A binder to this site on the glycine cleavage system H protein from Spirochaetota had to cope with a surface that mixes acidic, basic and nonpolar side chains across helices, strands and loops. Covering such a surface strips water from its polar groups, a cost that new interactions must repay.

Target sequence: MGSLHFSRDHAWVRIEGSRAVVGISEFARSELGEVSYVELPPAGRRVARGEVVCSIDSLKSASDIYAPLSGTVAEANSRLAGEAGCALVNDDPQGEGWLFALDLEDPSELGELLDPEGYRRYLEEG

Starting antibody Fv: VH: QVQLVQSGAEVKKPGASVKVSCKAFGYTFTDGYIHWVRQAPGQGLEWVGWINPEDGKTRYAQKFQGRVTMTRDTSISTAYMELSRLRSDDTAVYYCARRESMFQPYFDSWGQGTMVTVSS VL: DIQMTQSPSSVSASVGDRVTIACQASQYISASLNWYQQRPGKAPQLLIYKASRLQSGVPSRFSGSGSGTDFTLTINSLQPEDFATYYCQQSLYRPTTFGGGTKLEIK

Structure prediction before any mutation:
Amino acid sequence: MGSLHFSRDHAWVRIEGSRAVVGISEFARSELGEVSYVELPPAGRRVARGEVVCSIDSLKSASDIYAPLSGTVAEANSRLAGEAGCALVNDDPQGEGWLFALDLEDPSELGELLDPEGYRRYLEEG
Amino acid sequence: QVQLVQSGAEVKKPGASVKVSCKAFGYTFTDGYIHWVRQAPGQGLEWVGWINPEDGKTRYAQKFQGRVTMTRDTSISTAYMELSRLRSDDTAVYYCARRESMFQPYFDSWGQGTMVTVSS
Amino acid sequence: DIQMTQSPSSVSASVGDRVTIACQASQYISASLNWYQQRPGKAPQLLIYKASRLQSGVPSRFSGSGSGTDFTLTINSLQPEDFATYYCQQSLYRPTTFGGGTKLEIK
Repeated sequence: MGSLHFSRDHAWVRIEGSRAVVGISEFARSELGEVSYVELPPAGRRVARGEVVCSIDSLKSASDIYAPLSGTVAEANSRLAGEAGCALVNDDPQGEGWLFALDLEDPSELGELLDPEGYRRYLEEG
Repeated sequence: QVQLVQSGAEVKKPGASVKVSCKAFGYTFTDGYIHWVRQAPGQGLEWVGWINPEDGKTRYAQKFQGRVTMTRDTSISTAYMELSRLRSDDTAVYYCARRESMFQPYFDSWGQGTMVTVSS
Repeated sequence: DIQMTQSPSSVSASVGDRVTIACQASQYISASLNWYQQRPGKAPQLLIYKASRLQSGVPSRFSGSGSGTDFTLTINSLQPEDFATYYCQQSLYRPTTFGGGTKLEIK
């Protein structure tokens, strides 16, 4: 069953040991439309929960992506670089289209995230 | 470029109903939510509810449940808010406002407002 | 529902002054805080979204800051057209809620 957790800012999180992999939800991807560029954070950057970490440009608009958890950027998805890289985000936003990974500062922040059912309910409340 | 144009002022007696319209220009009407917000004279802003023009789904503030109905007509890019069983404390300016998407959760365009006065 | 508390409820200031308006959320809302300006007799207009980002066409004398629960709107070098009521709005939790407003009056 899904290990994904979701922020109210529409980021997903998959926990892999002490590390969290982060991307945008399928809902966020759908709302943005076709993604054309992702500006990814550098490794080693510390971010606080709720801080802008990266940005995504789509044909419709540009949007900031907020850190779902506090931590230090362990890596960004290097496959997103280049002309064709955004296809990963567009086609598989909750899998191969992941954006960055965090080494977590405060694991207790996980309690603030929504499980898949809670996120679905949040979306339905509109 | 985006413009929301509302119907004119209404004067109603207690117990009546009012239906306010909000016509959209300058964007694809089904691509954003229409919210309704009211403001009683000298008071702040109070959220009434929203409609998603794409599928007609609505959500209302609890205080208006059972008295408000929001609809739309996509063929003329128009949203409607109907408030029934009017009381004197429903006297307010009623605004429609656009939220472009869930990802952009702010009201980037507002109608000019429709004054609804409820008096005996 | 999230309570949004604005302070002060009114402020008198002169053209050229620096004015700061505060907004406090009853719980953590990240940076999901928007500011609206409402001139007398007019509809509200979006000034700032996501706490600190200026809407297109808004003069640079307006700025926003804050995250979590405490937010501020600052107007540098106040102009005659800035005399209005200012509202904050949280947009993280449903339903969206507004502050009570801050009326900025000419001294």

Residues are numbered sequentially along each chain, not by an antibody scheme. All structures were predicted, and each effect came from comparing computed interfaces, with nothing measured.

The first variant made light-chain Lys50Phe in CDR-L2. The starting design had no reliably modelled position on the target, so the lysine had no assignable contacts. The substitution was predicted to impair binding and was dropped. The variant could not be placed reliably either, which left no structural explanation.

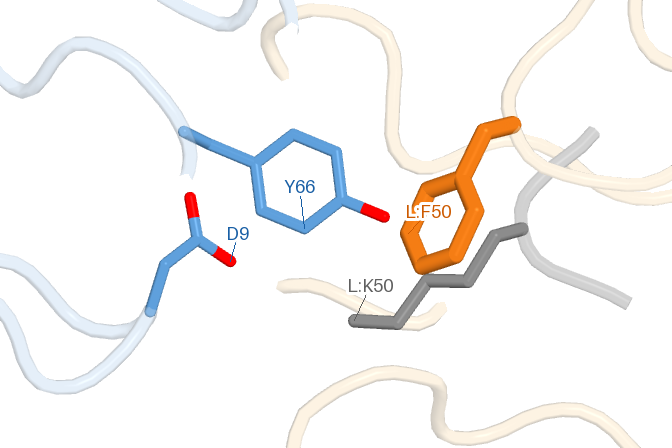
Light-chain Lys50Phe is shown with target Asp9 and Tyr66, with the old side chain in gray, the new one in orange and target residues in blue. The close-ups each come from a single predicted structure, whose polar contacts are dashed; the description keeps to bonds found in a majority of the models.

Light-chain Ser32Gly removed a small hydroxyl side chain from CDR-L1, also without known partners. Predicted binding was impaired, and the starting design remained the current lead. Glycine can loosen a loop, but with the placement still uncertain, contacts could not confirm a cause.

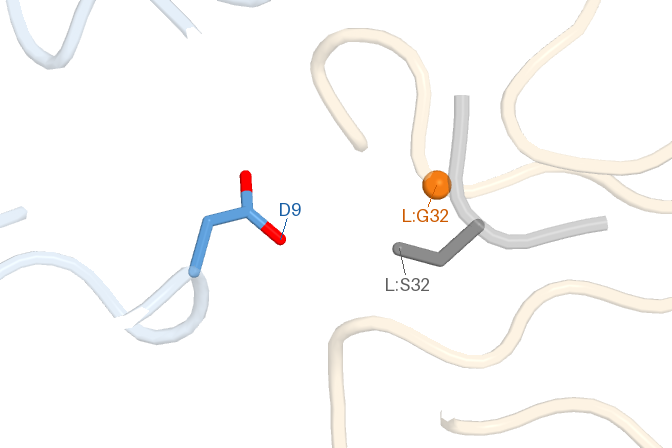
Light-chain Ser32Gly is shown with target Asp9.

In CDR-L3, light-chain Leu92Phe put an aromatic ring in place of a branched aliphatic side chain whose contacts were likewise undefined. This was predicted to improve binding greatly, and the variant became the current lead. The complex was now modelled with confidence: the phenylalanine lay against target Arg8, and its backbone formed a hydrogen bond to target Tyr122. A flat ring probably suited the arginine better than leucine did, since aromatic faces interact favorably with its planar, positively charged end.

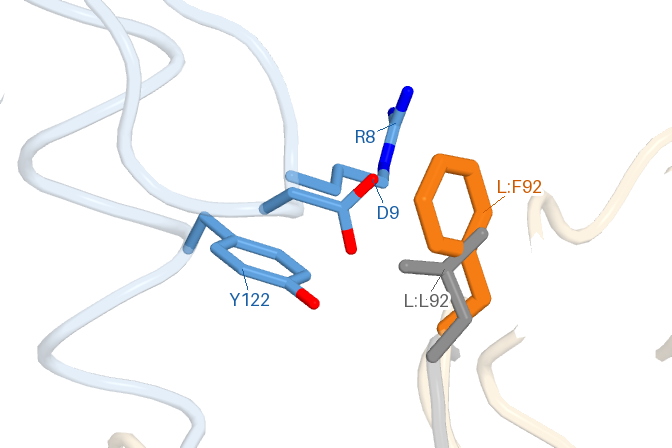
Light-chain Leu92Phe is shown with target Arg8, Asp9 and Tyr122.

Light-chain Arg94Leu changed a CDR-L3 residue that rested against target Tyr122, Glu125 and Gly126 and hydrogen-bonded to Tyr122 and the Gly126 backbone. A large impairment of binding was predicted, so arginine stayed. The variant lost its well-defined placement. Leucine's side chain has neither hydrogen-bond donors nor positive charge, both of which probably mattered at this acidic end of the target.

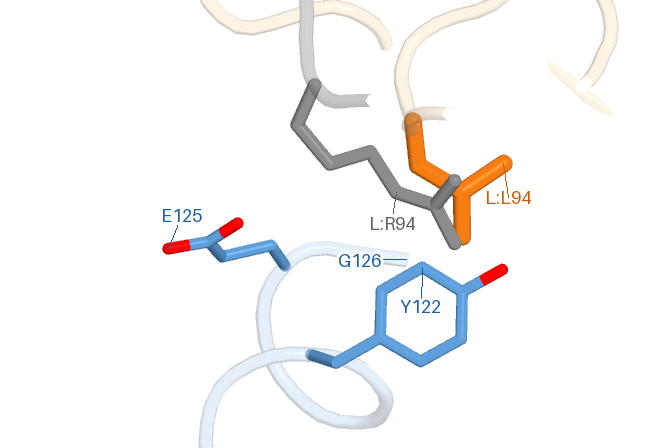
Light-chain Arg94Leu is shown with target Tyr122, Glu125 and Gly126.

One position earlier, light-chain Tyr93His replaced a ring that packed against target Arg8. The substitution was predicted to improve binding and joined Phe92 in the current lead. Histidine only grazed Arg8, so the contacts did not explain the gain. The smaller ring may have fitted more easily beside light-chain Phe92, which met the same arginine.

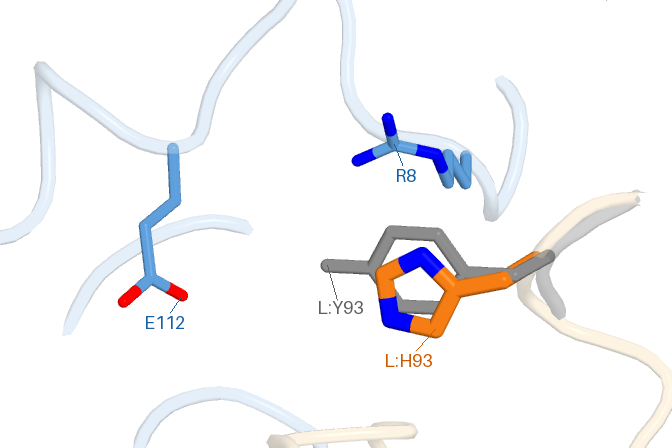
Light-chain Tyr93His is shown with target Arg8 and Glu112.

Light-chain Phe92Ile altered the residue that lay on target Arg8 and bonded through its backbone to target Tyr122. It was predicted to impair binding severely and was not kept. Isoleucine preserved both contacts, so their mere presence could not account for the difference. Taken with the earlier leucine, the result suggested that an aromatic face mattered more here than hydrophobicity alone.

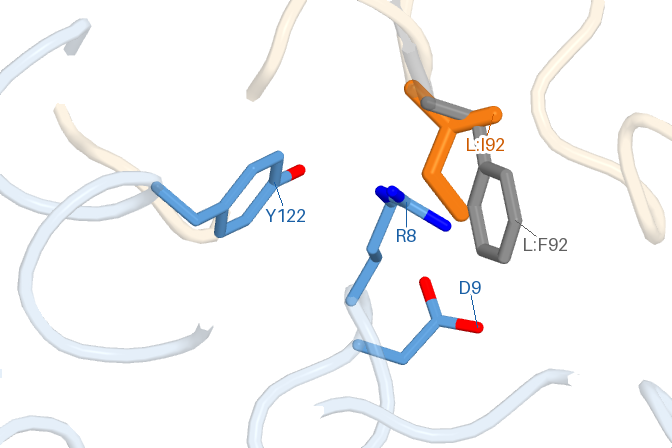
Light-chain Phe92Ile is shown with target Arg8, Asp9 and Tyr122.

In CDR-L1, light-chain Tyr28Val replaced a tyrosine that leaned on target Arg49 and hydrogen-bonded to the backbone of Arg49 and Gly50. Modelled binding was strongly impaired, and the current lead stood. No dependable arrangement of the complex emerged. Valine, short and without a hydroxyl, presumably could neither reach that target loop nor bond to it.

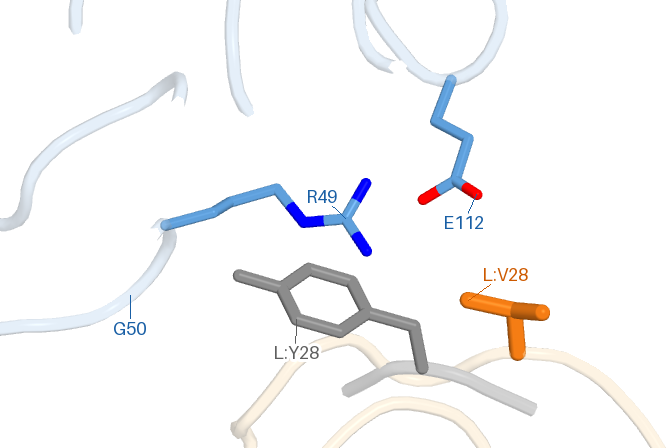
Light-chain Tyr28Val is shown with target Arg49, Gly50 and Glu112.

Light-chain Arg94Phe set a ring where arginine had engaged target Tyr122, Glu125 and Gly126. The exchange was predicted to impair binding greatly and was discarded. The antibody again lacked a trustworthy position, which suggested that aromatic bulk could not stand in for arginine's charge and hydrogen bonds.

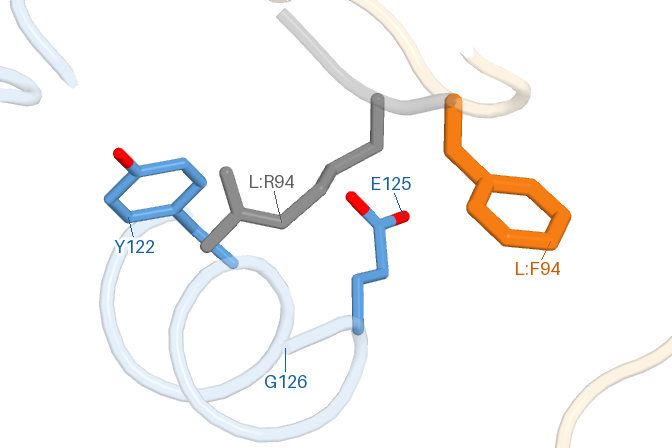
Light-chain Arg94Phe is shown with target Tyr122, Glu125 and Gly126.

With light-chain Tyr28Gln, a flexible amide replaced the phenol that had held the target loop at Arg49 and Gly50. The prediction was a large impairment of binding, so tyrosine was retained. The model was too uncertain to assign new contacts. Glutamine can form hydrogen bonds, so polarity alone appeared insufficient, and tyrosine's reach and rigid ring probably contributed as well.

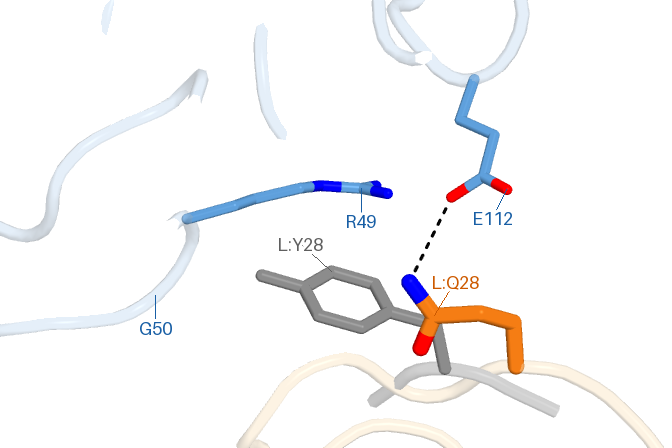
Light-chain Tyr28Gln is shown with target Arg49, Gly50 and Glu112.

Light-chain Arg94Gly deleted the side chain that had met target Tyr122, Glu125 and Gly126. This was predicted to impair binding sharply, leaving the current lead unchanged, and the complex was again poorly defined. Because aliphatic, aromatic and minimal replacements all fared badly, the loss of arginine's own interactions was a likelier cause than crowding.

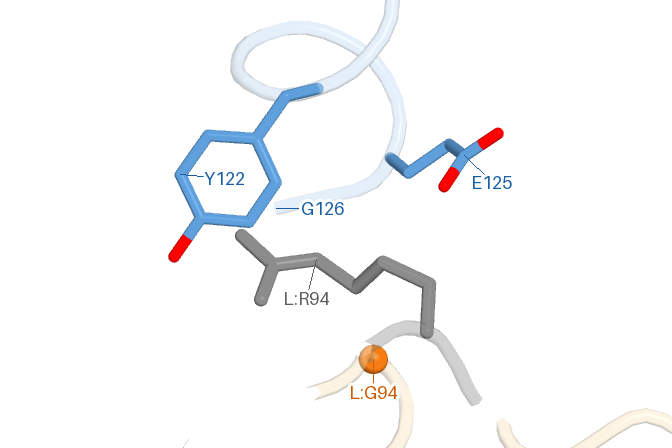
Light-chain Arg94Gly is shown with target Tyr122, Glu125 and Gly126.

In CDR-H3, heavy-chain Phe103Met changed a residue nestled against target His10, Ala28, Glu31, Leu32 and Ser63. Binding was predicted to improve, and the substitution was carried into the current lead. Methionine kept contact with His10, Ala28 and Glu31 but no longer touched Leu32 or Ser63. The gain therefore did not come from reaching more residues. A flexible side chain may have adapted to this partly polar patch better than a rigid ring.

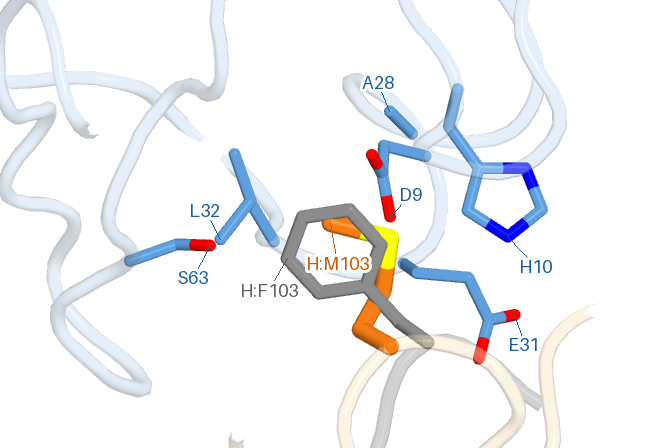
Heavy-chain Phe103Met is shown with target Asp9, His10, Ala28, Glu31, Leu32 and Ser63.

Light-chain Lys50Tyr replaced a lysine that, in the current lead, formed a salt bridge with target Asp9 and lay against target Tyr66. The variant was predicted to impair binding heavily and was set aside. Tyrosine still touched Tyr66 but offered Asp9 only a neutral hydrogen bond, probably a poor replacement for the charge pair. Elsewhere, heavy-chain Arg99 lost its hydrogen bond to the target Gly126 backbone. Light-chain Tyr28 also traded its bonds to the backbone of target Arg49 and Gly50 for one to the Arg49 side chain.

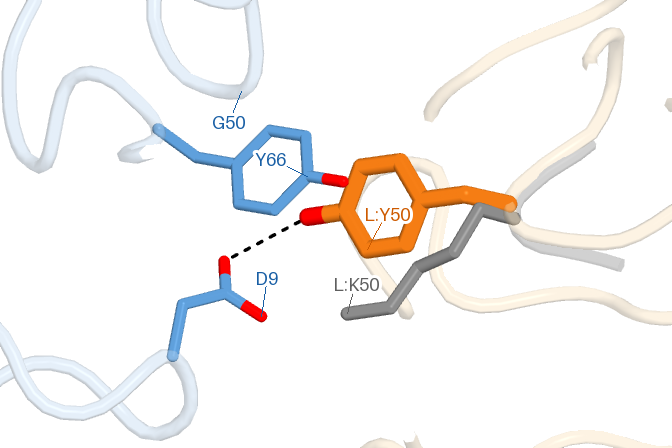
Light-chain Lys50Tyr is shown with target Asp9, Gly50 and Tyr66.

Light-chain Lys50Val put a small nonpolar residue in place of the same partner of target Asp9 and Tyr66. Predicted binding was again much impaired, and lysine stayed. Valine kept only the Tyr66 contact. Heavy-chain Tyr33 gained packing and a hydrogen bond with target Glu31, and heavy-chain Arg59 met target Gly126. However, heavy-chain Trp50 and Met102 lost packing against target Glu125 and Leu123, respectively, and heavy-chain Arg99 lost its bond to Gly126. Phenylalanine, tyrosine and valine all removed the positive charge at light-chain position 50, the simplest inferred cause of their shared decline.

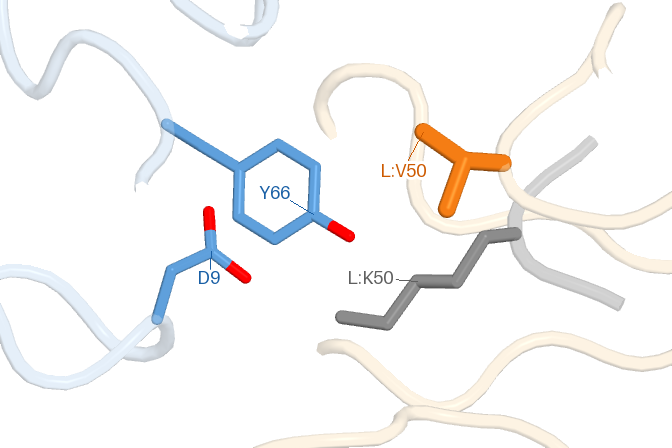
Light-chain Lys50Val is shown with target Asp9 and Tyr66.

Light-chain Phe92Asn introduced a small amide where phenylalanine had covered target Arg8 and made a backbone bond to target Tyr122. It was predicted to impair binding by a wide margin and was not adopted. Asparagine made a backbone hydrogen bond to Arg8 but lost both earlier contacts. Heavy-chain Arg99 again released target Gly126, and light-chain Tyr28 shifted its bonding from the target loop's backbone to the Arg49 side chain. The ring may thus have helped to seat the whole antibody.

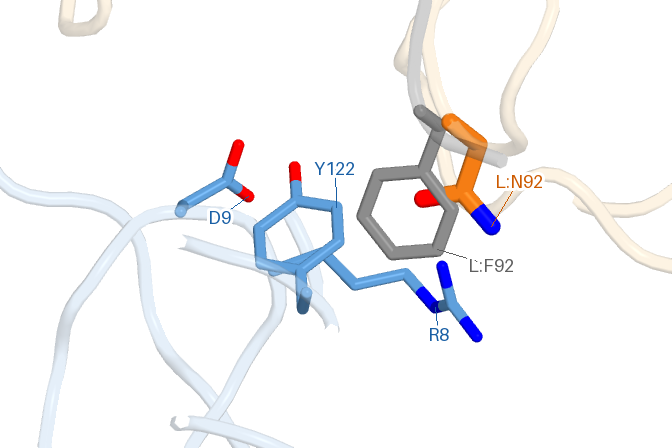
Light-chain Phe92Asn is shown with target Arg8, Asp9 and Tyr122.

The best design overall combined light-chain Leu92Phe/Tyr93His with heavy-chain Phe103Met. It had a confidently modelled interface and was predicted to bind far better than the starting design.

Final sequence: VH: QVQLVQSGAEVKKPGASVKVSCKAFGYTFTDGYIHWVRQAPGQGLEWVGWINPEDGKTRYAQKFQGRVTMTRDTSISTAYMELSRLRSDDTAVYYCARRESMMQPYFDSWGQGTMVTVSS VL: DIQMTQSPSSVSASVGDRVTIACQASQYISASLNWYQQRPGKAPQLLIYKASRLQSGVPSRFSGSGSGTDFTLTINSLQPEDFATYYCQQSFHRPTTFGGGTKLEIK

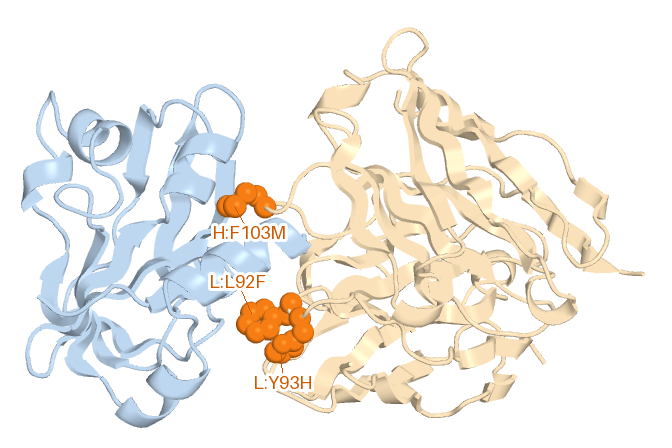
The final complex is shown with the target in pale blue, the binder in pale orange and the side chains that differ from the start as orange spheres.

Against this target, the predictions favored two aromatic and two positive residues on the light chain: Phe92 against target Arg8, Tyr28 at the target Arg49 and Gly50 loop, Lys50 paired with target Asp9, and Arg94 bonded to target Tyr122 and Gly126. They also preferred histidine to tyrosine at light-chain position 93, and methionine to phenylalanine at heavy-chain position 103.

Other modelled contacts were never tested by substitution. Heavy-chain Trp50, Arg59 and Arg99 hydrogen-bonded to the target backbone across Glu124 to Gly126, and heavy-chain Met102 lay against target Phe27, Leu123 and Gly126. Light-chain Ser30 bonded to target Asp9, and light-chain Arg53 formed a salt bridge with target Asp64. The predictions argued most clearly against neutralizing light-chain positions 50 and 94, and against replacing the rings at light-chain positions 28 and 92 with aliphatic or amide side chains.